# Tuning a minibinder against a DUF2642 protein

The target is a DUF2642 domain-containing protein from Beijerinckiaceae, or possibly one domain of it. Its binding site combines a helical surface, where hydrophobic residues lie among lysines, with a strand near the C-terminus.

Target sequence: MSDKDAVMKGLLEKLVSKAKNAHRDTKITTIAGATQIISGHSVQDQEIDIGEVSISWTDGTRTFLIPYSSIDHILMV

The starting minibinder, 94 residues long: SNLTFEEKEKAFQKAGAEKAKELLDWAAGKGYSKEDIREVAGLEFFAIDLMFFNDNEDEQKEILEDLMKQMSDKPKELQKAFKKFVKALRKKRN

In silico complex, binder last:
């Protein structure tokens, strides 16, 4: 785990739960241009894991995982 | 004001994006690399929402410090410009 990953983990911890509680989507765009969305709806089966090197979650059907090093930008929508 | 939370959020995001663009235009004019500019842009968008959703001064100070750690490998003048941008976000939020 790099120092940048540890800092990214902490920054995401300060944002993701607050945006979700305000019913905002977290839109993550990767360097490759792919966009993934963490829904802002409070669904009990949606588990968000802000890990040491990646953020992962489920929408009840698929599990998504994005390494911090692949993130280009993050927007709340 | 009489704005809803969502209206305040969108106004803050709009104002932040305008300031973010000013920094990016300045950086391009100074001749910084496209990679540096792209990375700064990502951190600017992150900073806008981080500052809006964290209205506690101690948390905002911690966020600024962490964002500067992400900038630590960039040229010093670019770091100073980014820090001013984030401080302006804090002032507007408060």
């Amino acid at each position: 785990m790099s120092d940048k990953d540890a800092v990214m983990k902490g920054l995401l911890e300060k944002l993701v739960s607050k945006a979700k509680n305000a019913h905002r989507d977290t839109k993550i765009t990767t360097i490759a241009g792919a966009t993934q969305i963490i829904s802002g709806h409070s669904v009990q089966d949606q588990e968000i894991d802000i890990g040491e090197v990646s953020i992962s979650w489920t929408d009840g059907t698929r599990t998504f995982l994005i390494p911090y090093s692949s993130i280009d930008h993050i927007l709340m929508v | 004001s009489n704005l809803t939370f969502e209206e305040k959020e969108k106004a803050f995001q709009k104002a932040g994006a305008e300031k973010a663009k000013e920094l990016l235009d300045w950086a391009a004019g100074k001749g910084y690399s496209k990679e540096d500019i792209r990375e700064v842009a990502g951190l600017e968008f992150f900073a806008i929402d981080l500052m809006f959703f964290n209205d506690n001064e101690d948390e905002q100070k911690e966020i600024l410090e962490d964002l500067m750690k992400q900038m630590s490998d960039k040229p010093k003048e670019l770091q100073k410009a980014f820090k001013k941008f984030v401080k302006a976000l804090r002032k507007k939020r408060n």

Binder helix 2 lies across the target's M8, L11, L12 and L15 and its D72–M76 strand. Helix 3 follows the target's K4, V7, K14 and K18, while helix 1 reaches its R24 and M76.

All structures and outcomes here are computed, with nothing measured in a lab. Each mutant is built on the baseline, the best design so far, and its mutations carry forward only if it ranks higher.

## 1. D49Y/F53Y

The D49Y/F53Y mutant is predicted to bind far less avidly than the baseline. On helix 2, Y49 keeps the hydrogen bond to target M76's backbone, but Y53 trades the target's L15 and A19 for A22. Binder N54 also loses its hydrogen bonds to the target helix, so the added bulk may disturb this end of the interface.

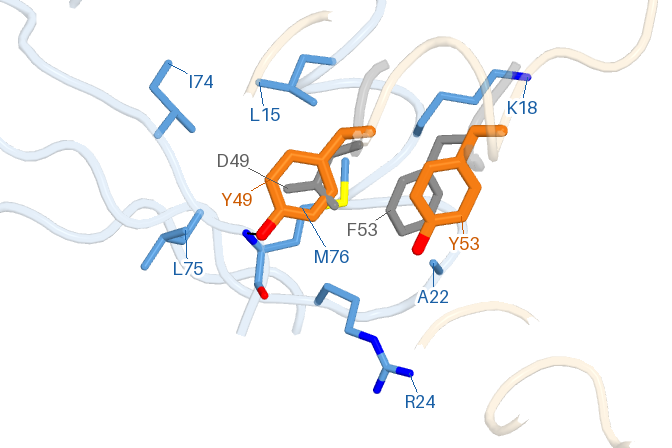
D49Y/F53Y near target L15, K18 and M76, with old side chains gray, new ones orange and target residues blue. In every panel, a dashed line is a polar contact in that particular model; the text follows the consensus of the predictions, so the two can differ.

## 2. Q13K/F46L

Q13K/F46L strengthens predicted binding and becomes the baseline. On helix 1, K13 preserves the hydrogen bond to target M76's backbone. On helix 2, L46 keeps the target's M8 and I74 but gives up L11, L12 and L15. Binder R38, F45 and L50 gain contacts, perhaps because leucine lets the helix settle, though either mutation could be responsible.

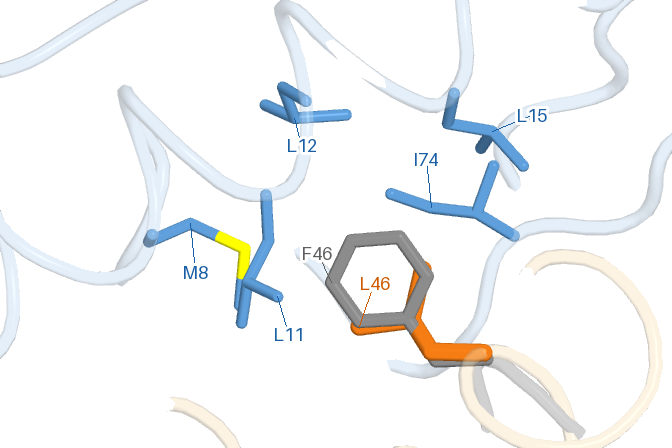
F46L among target M8, L11, L12, L15 and I74.

## 3. K13M/Q70F

The K13M/Q70F variant is expected to associate less readily than the baseline. Binder M13 loses the bond to target M76's backbone. On helix 3, F70 adds packing against target M8 but drops a backbone hydrogen bond to target K4. The extra hydrophobic contact apparently cannot repay the lost bonds.

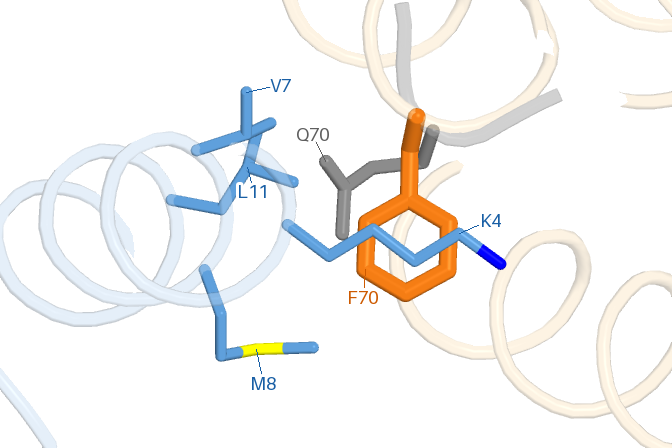
Q70F beside target K4, V7 and M8.

## 4. L46V/D49W

The L46V/D49W mutant is computed to bind far less tightly. Binder L46 had touched the target's M8 and I74, and binder D49 had bonded to its M76 backbone. The mutant cannot be placed reliably, but valine may be too short or tryptophan too bulky.

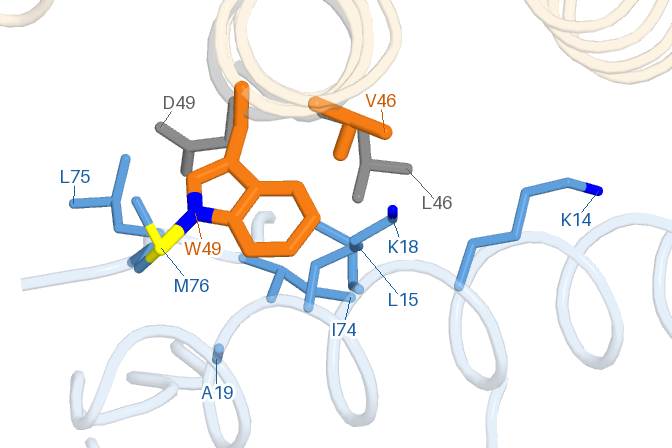
L46V/D49W near target L15, I74 and M76.

## 5. G42Q/K69I

G42Q/K69I sharply weakens modelled binding. On helix 3, I69 touches target V7 as lysine did. On helix 2, where glycine only grazed the strand, Q42 hydrogen-bonds to the backbone of target I71 and D72. However, binder F53 loses its packing against the target's K18, A22 and M76, which may outweigh the new bonds.

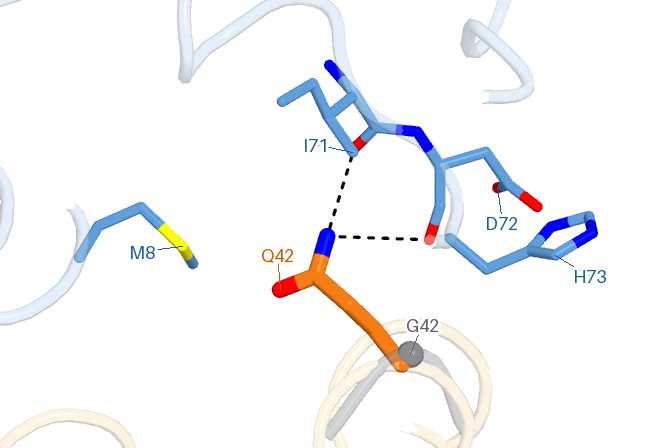
G42Q beside target I71, D72 and H73.

## 6. G42Y/F45S

The G42Y/F45S variant is predicted to associate less readily. Binder Y42 rests against target H73 and bonds to the I74 backbone. One turn along, S45 gives up phenylalanine's contacts with target H73 and L75, and binder K13 loses its hydrogen bond. Serine may be too short to cover the strand.

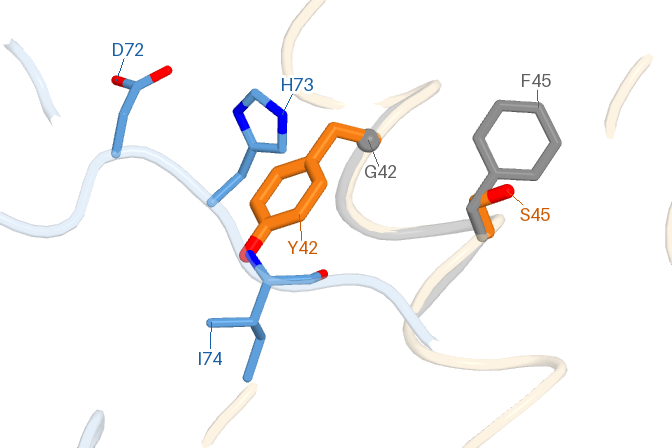
G42Y/F45S by target D72, H73 and I74, with the old binder laid onto the new pose.

## 7. E6K/E59P

The E6K/E59P mutant is expected to bind far less avidly, and no dependable complex emerges. On helix 1, E6 had formed a salt bridge with target R24, which lysine could repel. Binder E59 only brushed target K18, but proline may distort helix 3.

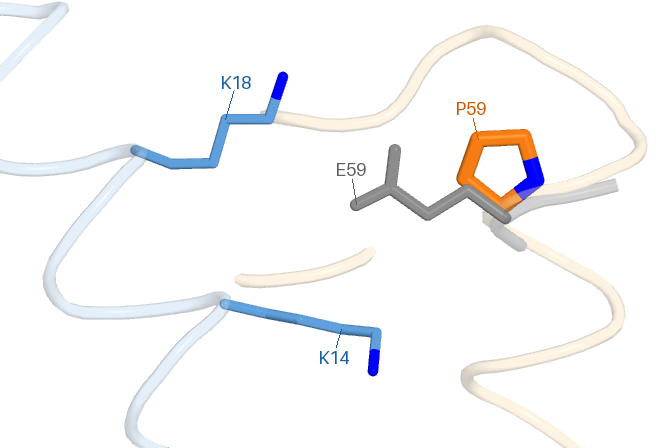
E59P near target K14 and K18, overlaid on the earlier design's pose.

## 8. D49K/D73F

D49K/D73F greatly weakens predicted binding, leaving the binder's placement uncertain. Binder D49 had bonded to target M76's backbone, and loop residue D73 had paired with target K4. Removing both acids and adding a lysine probably suits this lysine-rich site poorly.

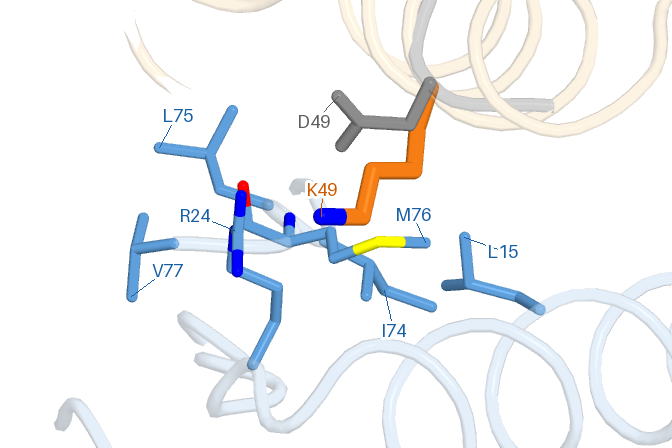
D49K near target L15, R24 and M76, overlaid on the earlier design's pose.

## 9. D66F/L67N

The D66F/L67N variant is computed to associate far less readily, with no trustworthy contacts to inspect. On helix 3, D66 had rested against target V7 and L11. Binder L67 hardly reached the target, so a polar asparagine there may instead unsettle the binder's own packing.

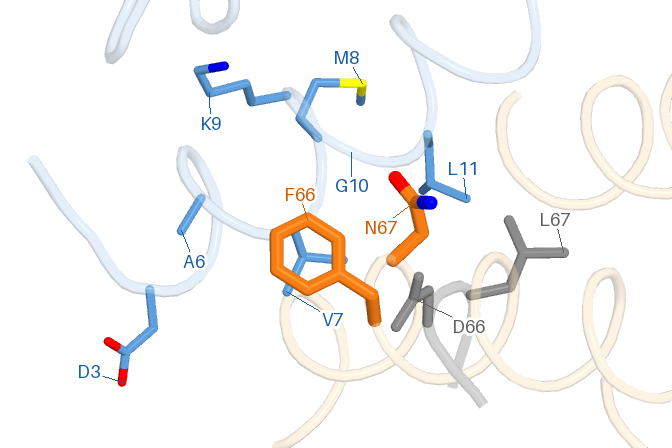
D66F/L67N near target V7, M8 and L11, overlaid on the earlier design's pose.

## 10. E9Y/L50I

The E9Y/L50I mutant is predicted to bind far less tightly, and its docking is unresolved. Tyrosine cannot keep binder E9's salt bridge to target R24. On helix 2, L50 had fitted against target K14 and L15, where a β-branched isoleucine may sit badly.

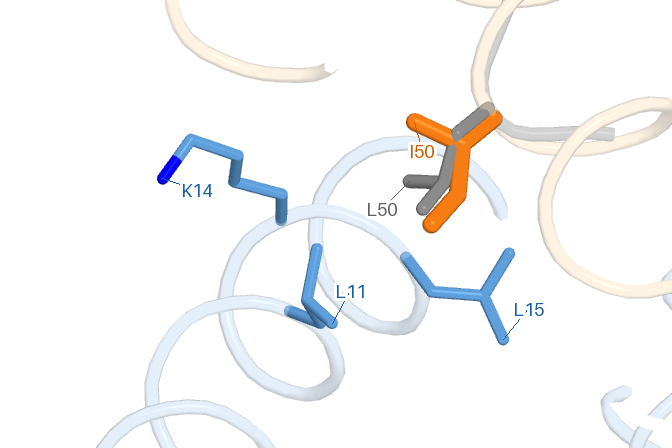
L50I near target L11, K14 and L15, overlaid on the earlier design's pose.

## 11. L50F/E59Q

L50F/E59Q severely weakens modelled binding and yields no reliable arrangement. An aromatic ring may crowd leucine's place against target K14 and L15, while glutamine removes a negative charge near target K18. The two effects cannot be separated.

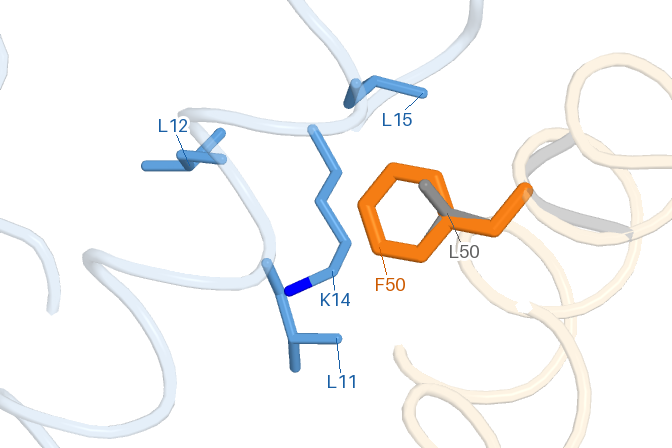
L50F near target L11, K14 and L15, overlaid on the earlier design's pose.

## 12. L46V/F53Y

The L46V/F53Y variant is expected to associate far less readily, and its geometry is uncertain. Valine may not reach leucine's partners, target M8 and I74. Tyrosine adds a hydroxyl where binder F53 nestled among target K18, A22 and M76. Both mutations appeared in earlier losing pairs, but neither appeared alone.

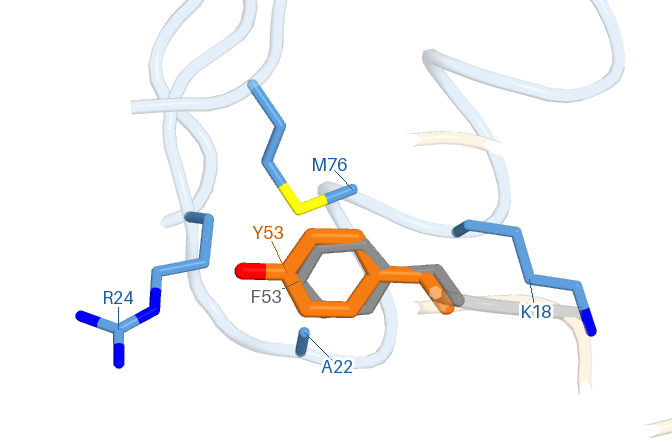
F53Y among target K18, A22, R24 and M76.

## 13. G42Y/N54A

The G42Y/N54A mutant is predicted to bind more avidly and becomes the baseline. Binder Y42 spreads over the target's M8, I71, H73 and I74, a surface glycine left largely untouched. Loop residue A54 mostly releases target K18, and binder R38 exchanges its salt bridge with target D72 for a bond to the I71 backbone. Since mutant 6 also carried G42Y, its partner matters: F45S probably hurt, N54A may help, or both.

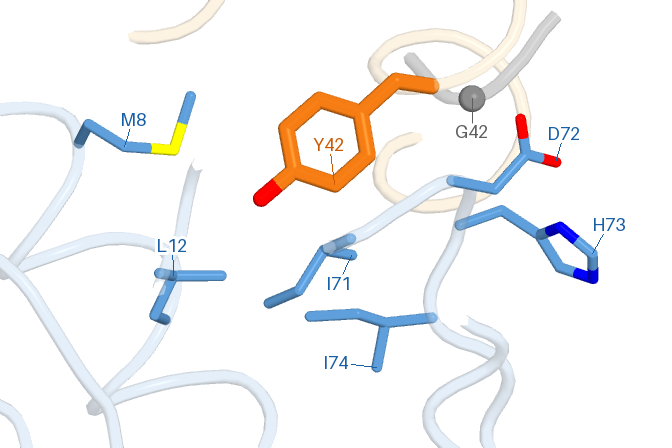
G42Y among target M8, I71, H73 and I74.

## 14. F45K/R90K

F45K/R90K strengthens computed binding, and both mutations join the baseline. Binder K45 lies against target H73 and L75, whereas phenylalanine in the previous baseline reached only L75. Lysine's long hydrocarbon stem can cover a strand while leaving its charge in water. Position 90, on helix 4, makes no lasting target contact before or after, so F45K is the likelier contributor.

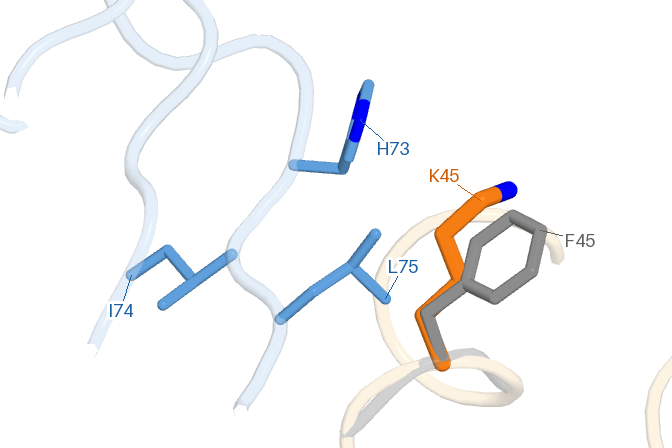
F45K beside target H73, I74 and L75.

## 15. Y42R/D73E

The Y42R/D73E variant is predicted to associate far less readily. Binder R42 touches target D72 in place of tyrosine's H73 and I74. Binder E73 keeps its charge but loses the salt bridge to target K4. Both ring packing and the acid's reach may matter.

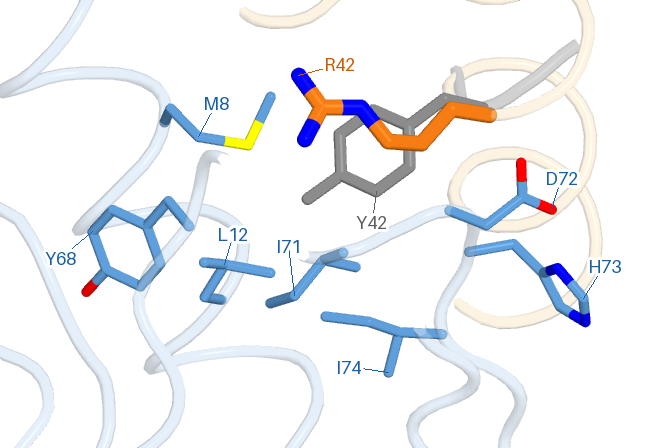
Y42R near target D72, H73 and I74.

## 16. E9D/Q70E

The E9D/Q70E mutant is expected to bind less avidly. Binder D9 still pairs with target R24. Binder E70 adds contact with target V7, and its bond to the target's backbone moves from K4 to M8. Little is lost, so the contacts do not explain the decline.

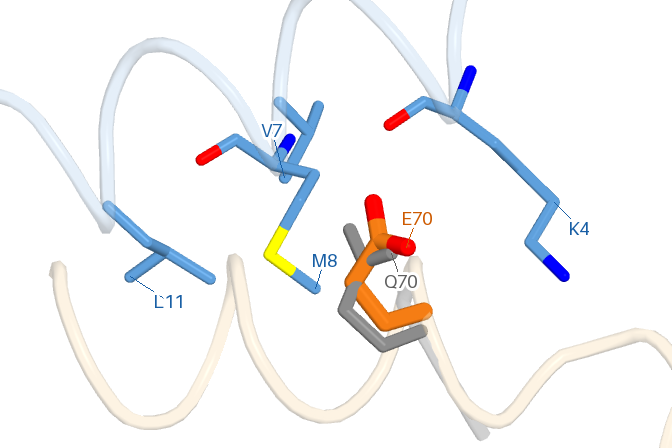
Q70E beside target K4, V7 and M8.

## 17. L50K/F53V

L50K/F53V greatly weakens predicted binding, with no convincing complex. Lysine puts a positive charge where leucine met target K14 and L15. Valine removes the ring that spanned target K18, A22, R24 and M76. Either could undermine this end of helix 2.

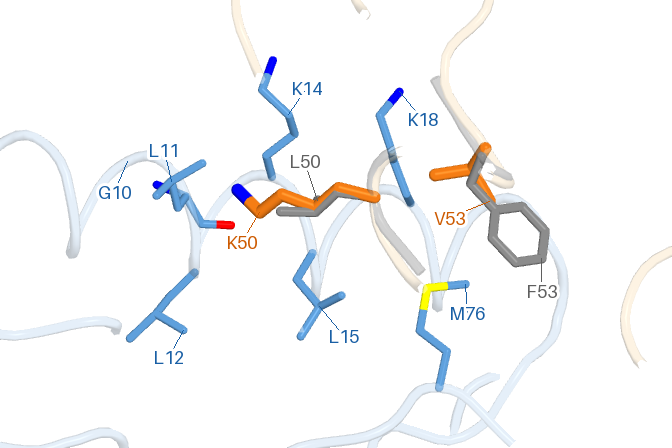
L50K/F53V near target K14, L15, K18 and M76, overlaid on the earlier design's pose.

## What this target wants

The best design is mutant 14, which carries Q13K/G42Y/F45K/F46L/N54A/R90K and is predicted to bind far better than the start.

Final sequence: SNLTFEEKEKAFKKAGAEKAKELLDWAAGKGYSKEDIREVAYLEKLAIDLMFFADNEDEQKEILEDLMKQMSDKPKELQKAFKKFVKALKKKRN

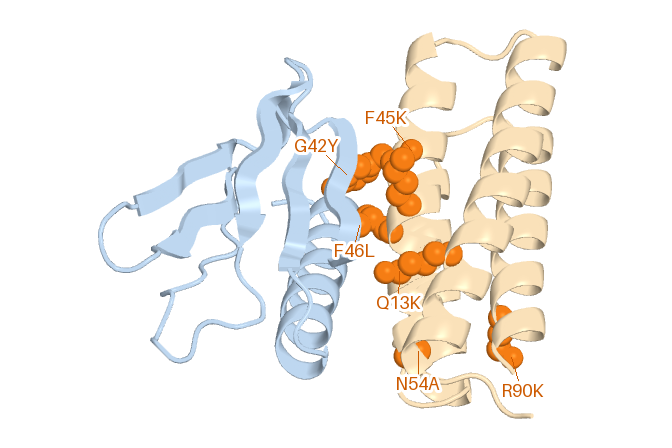
The final complex, with the target pale blue, the binder pale orange and side chains that differ from the start as orange spheres.

The predictions favor a closely fitted helix 2. Along the strand, that means tyrosine at binder position 42 over target H73 and I74, and a long side chain such as lysine at 45 over target H73 and L75. Leucines at 46 and 50 meet the target helix, aspartate at 49 bonds to target M76's backbone, and phenylalanine at 53 bridges helix and strand.

Around this core, they favor polar partners. Binder K13 and Q70 hydrogen-bond to the target's backbone. Binder E9 pairs with target R24, binder D73 with target K4, and binder D55, E59 and E62 with the target's K14 and K18 patch.

Because the mutations came in pairs, blame for any one is tentative. Still, the predictions argue against glutamine or arginine at binder position 42, serine at 45, valine at 46, replacing D49, L50 or F53, and removing the acids that face the target's positive charges.